# Reading a nanobody's interface with ribosomal protein bL21

The binder covers a surface made mostly of β-strands, with a few adjoining loops, where nonpolar side chains lie among charged ones. It belongs to bL21, a protein of the bacterial large ribosomal subunit.

Target sequence: MSYAIIETGGKQYRVEVGRFYDVELLEAEPDSKLTIDKVLFANLDGDISIGQPIVDNASVEVTVLRHLKAKKVIVYKMRPKKKTRRKNGHRQPLSRIMVEAINLSGKAA

Starting nanobody: EVQLVESGGGVVQPGGSLRLSCVASRISSEDNFIAWYRQTPGNQRDWLATISYEGKKFYADSVKGRFTVSRDNAKNTVYLQMNSLRPEDTALYYCRDDERDYWGQGTLVTVSS

In silico complex, binder last:
């Protein structure tokens, strides 16, 4: 399968065309189309491009589906037993995106 | 456990139409996306269309205007309506549960005179 590694929100994601992913919150509204230019690596049907650090003339087109919170994660903190255990629930804000295309312009593969 | 079964493949003439079905043994609710792919021998699977549980649809440029994806959640079924078929649409067609990354076994579509 063709895929790319993109960077957004300080995190990296391996993406394939036709799939959805939950990434760090994007500022775009639901149903917006975005182009992600921070492509670190691309494999388009065996044609490999390695970023130094960014693959030139590469992009990934996505549609923002909605914003959501990640599944609740209970963060345990080491506390003295005399104090009430502090349950610190954290839900990372995310954007669900649909990957519609991985482009490498210039046809230099 | 999710199992996907494609059906509806067959032999059709160029210009013809065919509707494929993908039946899931269980559909997860609001996070369920089902996608259609196809594969010719010696090639990777190509993405065609994706549909969300709510019915939001996405198409590859190569089939936009000719293929339509739809779903009937009461029947746990996703459809691919293929119109204006061409010989190059001959392939093994798969559905994929995106969230769980399961594939069906495929249904063969042959477009020939």
């Amino acid at each position: 399968m063709s895929y790319a590694i993109i960077e957004t929100g300080g995190k990296q994601y391996r993406v394939e065309v036709g799939r959805f992913y939950d990434v760090e919150l994007l500022e775009a509204e639901p149903d917006s189309k975005l182009t992600i230019d921070k492509v670190l690596f691309a494999n388009l049907d065996g044609d490999i491009s390695i970023g130094q650090p960014i693959v030139d003339n590469a992009s990934v087109e996505v549609t923002v589906l909605r914003h959501l919170k990640a599944k609740k994660v209970i963060v345990y903190k080491m506390r003295p037993k005399k104090k009430t255990r502090r349950k610190n629930g954290h839900r990372q804000p995310l954007s669900r995106i649909m990957v519609e295309a991985i482009n490498l312009s210039g046809k230099a593969a | 456990e999710v199992q996907l079964v494609e059906s509806g493949g067959g032999v059709v003439q160029p210009g013809g139409s065919l509707r494929l079905s993908c039946v899931a043994s269980r559909i997860s609710s609001e996070d369920n996306f089902i996608a259609w792919y196809r594969q010719t021998p010696g090639n990777q699977r190509d993405w065609l269309a994706t549909i969300s549980y709510e019915g939001k649809k996405f198409y590859a440029d190569s089939v936009k205007g000719r293929f339509t994806v739809s779903r009937d959640n009461a029947k746990n079924t996703v459809y691919l309506q293929m119109n204006s078929l061409r010989p190059e649409d001959t392939a093994l067609y798969y559905c994929r549960d995106d969230e769980r990354d399961y594939w069906g076994q495929g249904t063969l579509v042959t477009v020939s005179s």

Residues are numbered sequentially along each chain, not by an antibody scheme. Nothing here is measured in a lab: structures and outcomes alike are computed. Each trial mutates the best design so far and is compared with it.

## Trial 1

Suppose F58L/D101Y were present. Would the nanobody become a poorer binder?

Yes, it is predicted to be far poorer. F58 in CDR2 rests on target T63, L65, M98 and E100, while D101 in CDR3 forms a salt bridge with target R19. The mutations remove the ring and the charge, and the variant cannot be placed reliably.

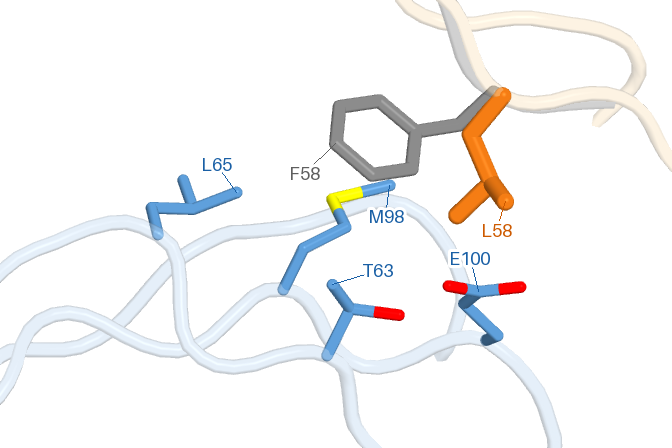
F58L overlaid on the earlier pose near target T63, L65, M98 and E100, with the old side chain gray, the new one orange and target residues blue. Only one of the repeated predictions is pictured each time, with dashes for its possible hydrogen bonds; the text counts only contacts that most of the models share.

## Trial 2

If you tried D31R/D101N, what would you anticipate for binding?

A predicted decline. In CDR1, the binder's D31 pairs with target R66 and R96. Arginine instead pairs with target D22 and touches F20, but brings positive charge close to target R96. Neutral N101 loses hold of target R19.

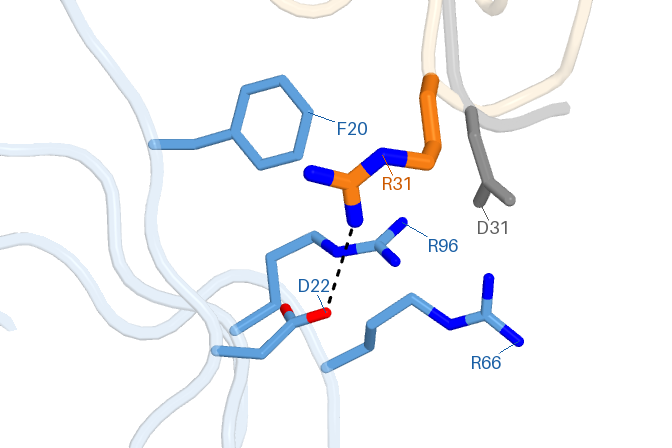
D31R with target F20, D22, R66 and R96.

## Trial 3

What impact does F33S/F58W/D98G have on binding strength?

Predicted strength decreases. S33 in CDR1 keeps target F20 but loses L65. W58 gains target F20 and a hydrogen bond to E100 while leaving T63. G98 in CDR3 keeps a backbone hydrogen bond to target R19, without the aspartate's salt bridge or packing.

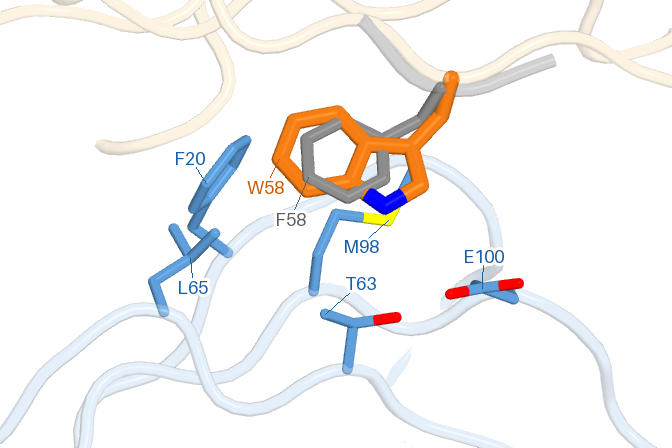
F58W with target F20, T63, L65, M98 and E100.

## Trial 4

Is A35Y/T50V/D98M an upgrade?

No, a large predicted downgrade, with no dependable pose. A35 in CDR1 grazes target G18, so tyrosine may not fit. Valine lacks the hydroxyl with which T50 in CDR2 can bond to that glycine's backbone, and methionine cannot form D98's salt bridge to target R19.

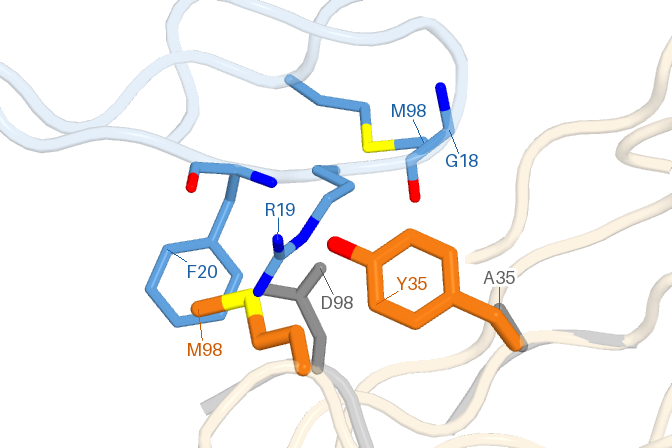
D98M and A35Y overlaid on the earlier pose, with target G18, R19, F20 and M98.

## Trial 5

Would D31Y/F33Y make this a poorer binder?

Yes, a poorer one is predicted. Y31 lies against target R66 and R96 without offering them an opposite charge. Y33 keeps target F20 and L65 and adds R96, but elsewhere the binder's own R96 loses its salt bridge to target E16.

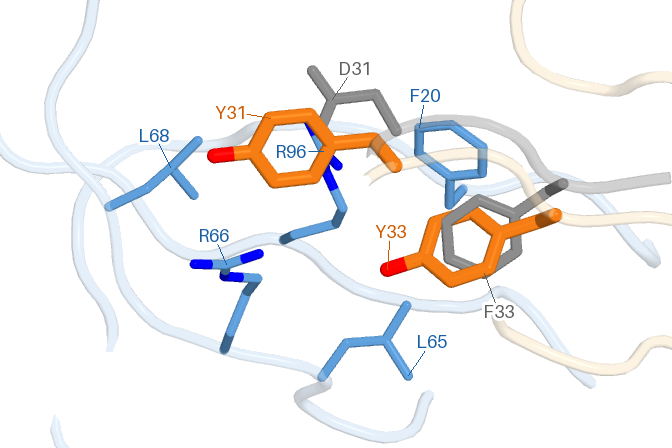
F33Y and D31Y with target F20, L65, R66, L68 and R96.

## Trial 6

What outcome would you expect from D31N/E99D?

A steep predicted decline. N31 trades the salt bridges for a hydrogen bond to target R96. D99 in CDR3 touches target F20, where E99 has no lasting contact. Farther off, framework Q44 loses contacts with target S2 and D45, and the bridge to target E16 breaks.

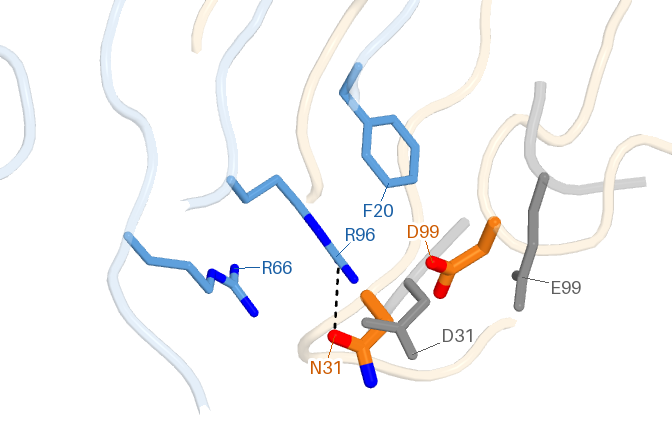
D31N and E99D with target F20, R66 and R96.

## Trial 7

How does A35L/K56Y/D101K affect binding strength?

Predicted strength falls sharply, and the pose is uncertain. Tyrosine cannot replace the salt bridge from K56 in CDR2 to the target's D31. Lysine at 101 may repel target R19, and L35 adds bulk near target G18.

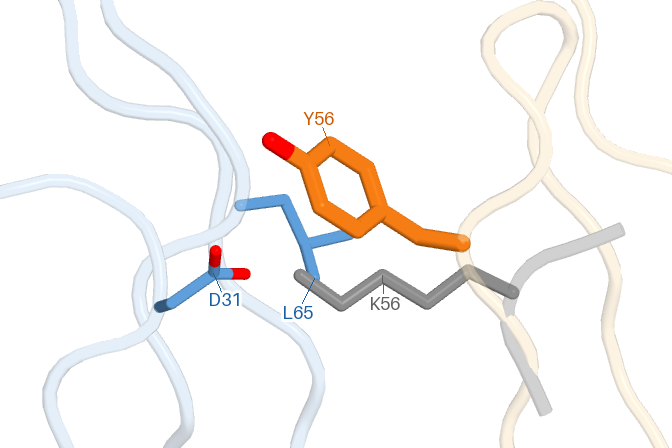
K56Y with target D31 and L65.

## Trial 8

Is F33L/F58Y/D101S an upgrade?

No, a major predicted downgrade, again without a trustworthy pose. Leucine removes the ring facing target F20 and L65, Y58 adds a hydroxyl to a ring on a largely nonpolar patch, and serine removes the charge facing target R19. Their effects cannot be separated.

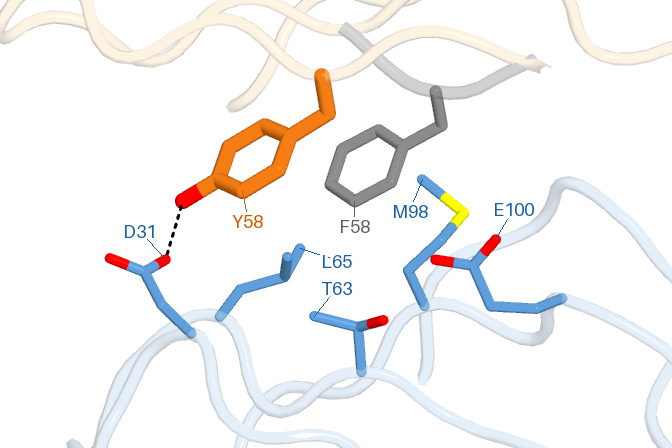
F58Y with target D31, T63, L65, M98 and E100.

## Trial 9

Suppose F33M/D98S were present. Would binding be poorer?

No, it is predicted to be better, and both mutations are carried forward. Flexible M33 still covers target F20 and L65. S98 gives up the salt bridge to target R19, but keeps the packing and backbone bond and adds a hydrogen bond to the backbone of target G18. A small hydroxyl may suit this strand.

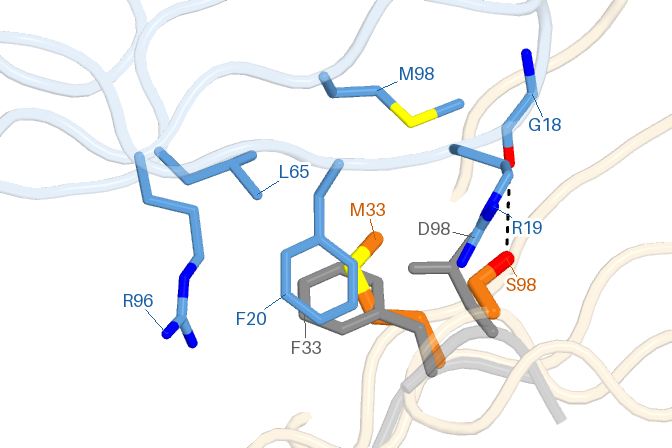
D98S and F33M with target G18, R19, F20, L65, R96 and M98.

## Trial 10

If you tried M33I/E99Y/D101Q, what would you anticipate?

A large predicted decline. I33 touches target F20 but no longer L65, and Y99 loses the contact E99 now has with F20. Q101 still lies against target R19 but cannot form a salt bridge.

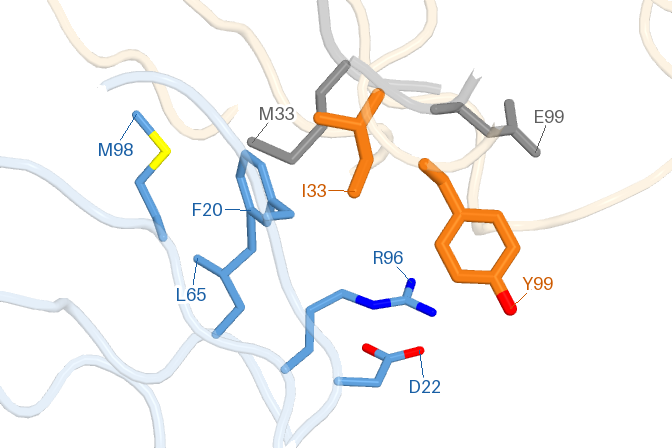
M33I and E99Y with target F20, D22, L65, R96 and M98.

## Trial 11

What does M33I/S52T do to binding strength?

Predicted strength is essentially unaffected, and neither mutation is kept. I33 again loses target L65, while position 52 in CDR2 makes no persistent contact with either side chain. This suggests that trial 10's decline owes more to E99Y/D101Q than to M33I.

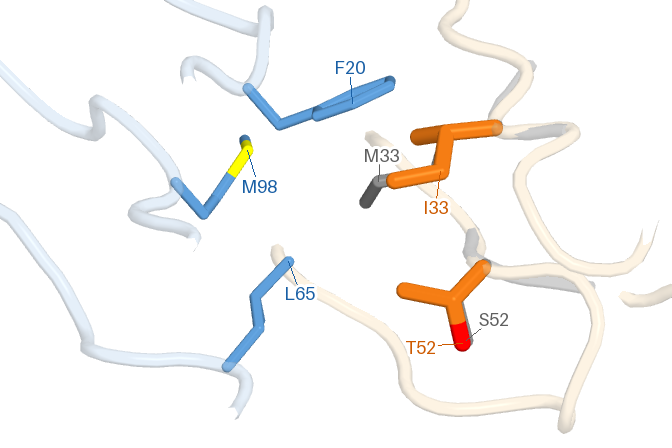
M33I and S52T with target F20, L65 and M98.

## Trial 12

Is S29G/M33G an upgrade?

Yes, a predicted upgrade, and both are kept. Position 29 in CDR1 stays clear of the target, and G33 only brushes target F20. Binder T50 and S52 now pack on that ring, and S98 bonds to it backbone to backbone. Removing bulk may let these neighbors settle closer, although D101's salt bridge to target R19 lapses.

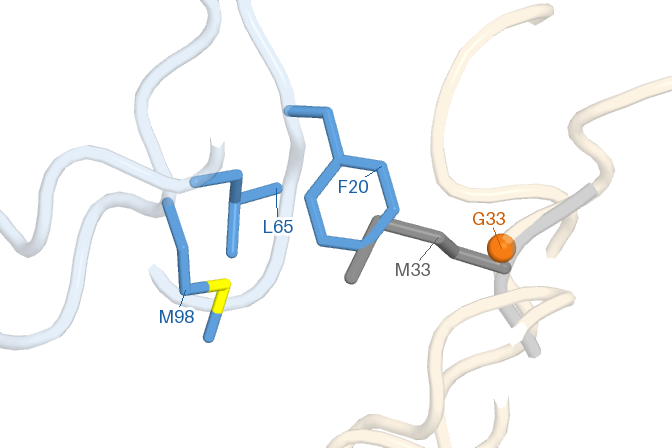
M33G with target F20, L65 and M98.

## Trial 13

Would A35L/E99Q leave the binder poorer?

Yes, poorer by prediction. L35 presses on target G18 and R19. Q99 exchanges the salt bridge E99 now makes with target R96 for a hydrogen bond to target D22. Framework Y37 and Q44 lose hydrogen bonds to target V17 and S2, perhaps because leucine nudges the binder aside.

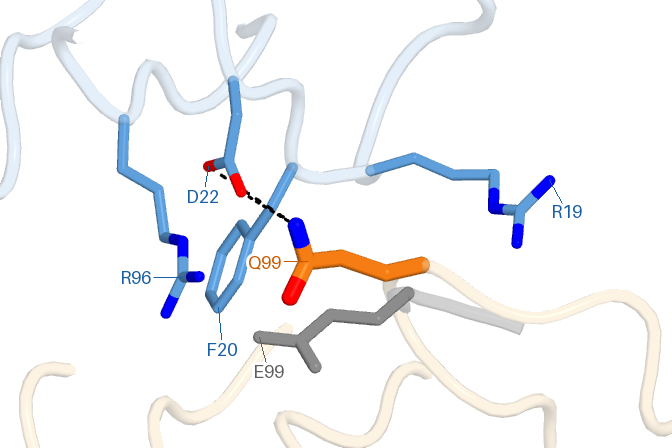
E99Q with target R19, F20, D22 and R96.

## Trial 14

What outcome would you expect from S52G/K56I/F58I?

A severe predicted decline, with no credible pose. CDR2 gives up the serine touching target F20, the lysine paired with target D31, and the ring spanning target T63, L65, M98 and E100. Branched isoleucine probably covers that patch poorly.

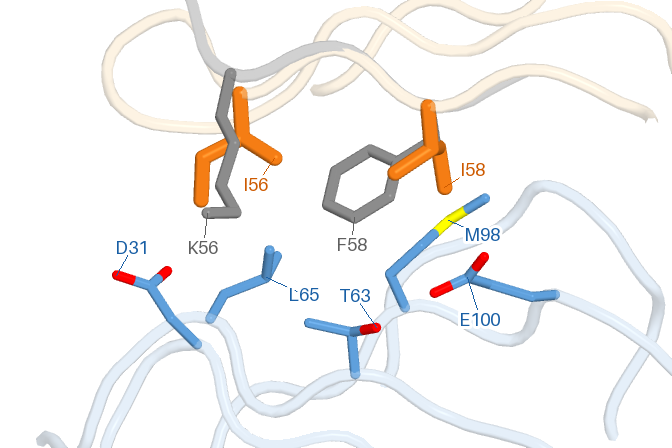
F58I and K56I overlaid on the earlier pose, with target D31, T63, L65, M98 and E100.

## Trial 15

How does G33S/K56R/S98W affect binding strength?

Predicted strength decreases greatly. S33 touches target F20, and R56 preserves the bridge to target D31 while reaching L65. W98 rests on target R19 but loses serine's hydrogen bonds along G18 to F20, and E99 loses its bonds to target R19 and R96. Tryptophan may be too bulky here.

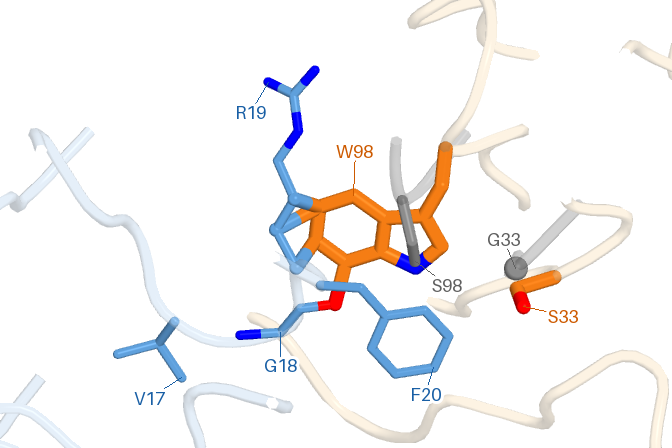
S98W and G33S with target V17, G18, R19 and F20.

## Trial 16

Is S28F/S52T/E99L an upgrade?

Yes, a predicted upgrade, and all three are carried forward. Position 28 in CDR1 makes no lasting contact before or after. T52, with its extra methyl, reaches target L65 as well as F20. L99 keeps the backbone bond to target R19 and the F20 contact, and packs on target R96 instead of pairing with its charge. D101 regains its salt bridge to target R19. No mutation can be credited alone.

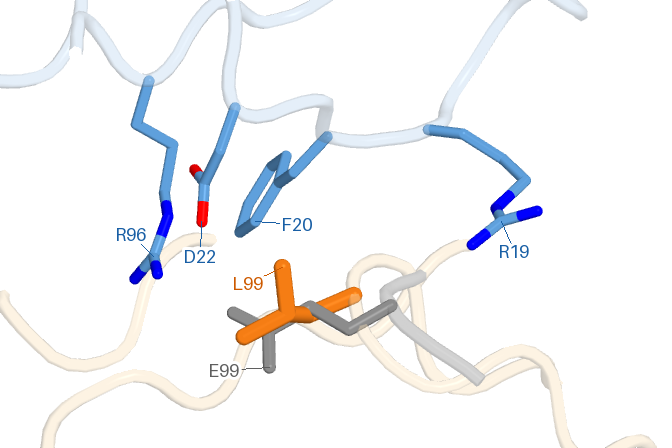
E99L with target R19, F20, D22 and R96.

## Trial 17

Suppose T52D/D97N were present. Would binding be poorer?

Yes, far poorer in the prediction. D52 loses target L65 and sets a charge against F20, a likely mismatch. Position 97 in CDR3 only skims target R19 either way, while S98 stops packing on that arginine.

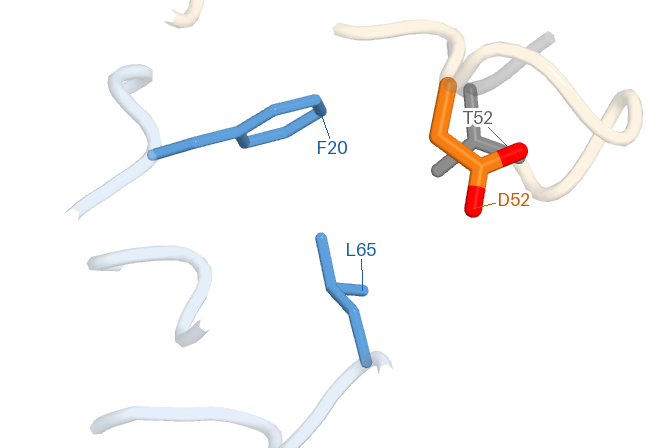
T52D with target F20 and L65.

## Trial 18

If you tried T52V/D101Q, what would you anticipate?

A large predicted decline. Valine resembles threonine in shape but has no hydroxyl, and it keeps target F20 while losing L65. Q101 lets go of target R19, and S98 loses hydrogen bonds to target G18 and F20.

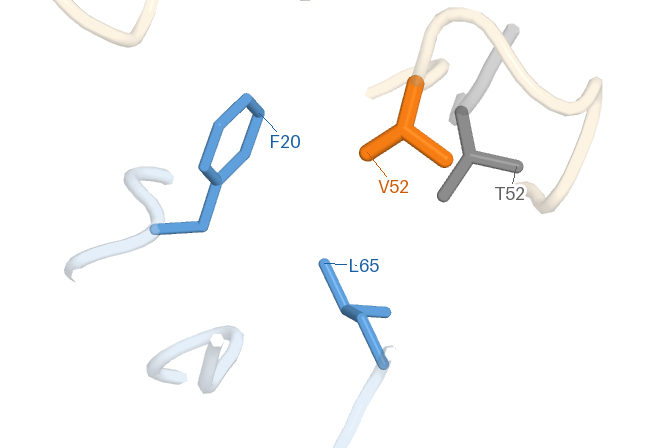
T52V with target F20 and L65.

## Trial 19

What impact does T52V/F58L have on binding strength?

Predicted strength drops steeply. V52 again misses target L65, and L58 keeps target T63, L65 and M98 but not E100. As in trial 18, T50 leaves target F20 and S98 loses its bond to target G18, which casts suspicion on the shared valine.

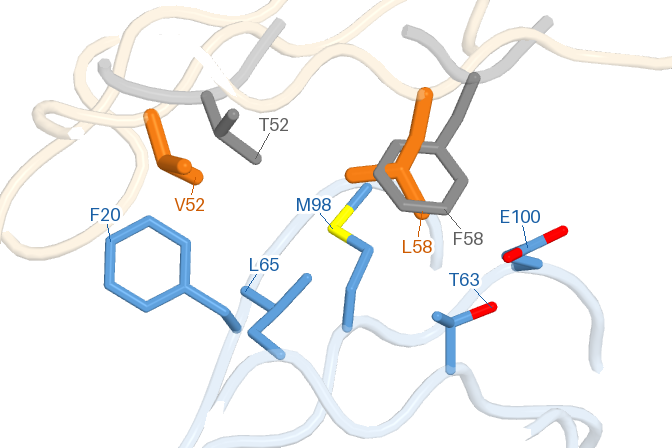
F58L and T52V with target F20, T63, L65, M98 and E100.

## What this target wants

The best design overall comes from trial 16 and carries S28F/S29G/F33G/S52T/D98S/E99L. It is predicted to bind far better than the start, with a confidently modelled interface.

Final nanobody: EVQLVESGGGVVQPGGSLRLSCVASRIFGEDNGIAWYRQTPGNQRDWLATITYEGKKFYADSVKGRFTVSRDNAKNTVYLQMNSLRPEDTALYYCRDSLRDYWGQGTLVTVSS

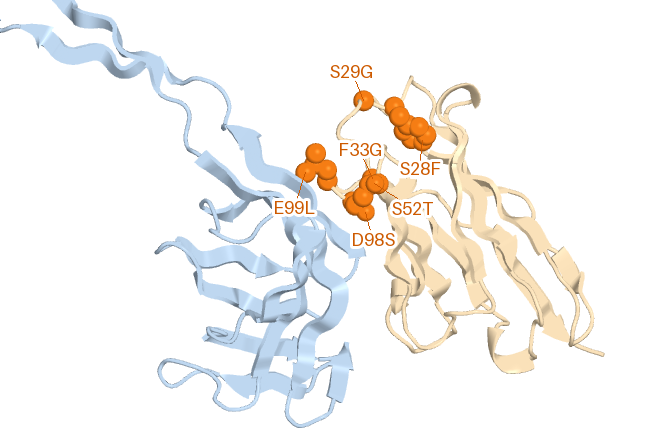
The final complex, with the target pale blue, the binder pale orange and side chains that differ from the start as orange spheres.

The predictions favor a close fit along target G18, R19 and F20. Small hydroxyl-bearing residues serve here: binder T50 and S98 hydrogen-bond to the backbone, while T52 spans target F20 and L65. Glycine at 33 appears to leave them room. Binder L99 packs on target F20 and R96, and F58 and framework W47 cover the patch around target M98.

Around this center, the favored design pairs binder K56 with target D31, binder R96 with target E16, and binder D101 with target R19. Framework Y37 and Q44 add hydrogen bonds to target V17 and S2.

The predictions disfavor bulk at binder positions 35 and 98, aspartate or valine at 52, and replacing binder D31, F58 or D101. Every trial changes several residues, so these preferences are inferences from combinations.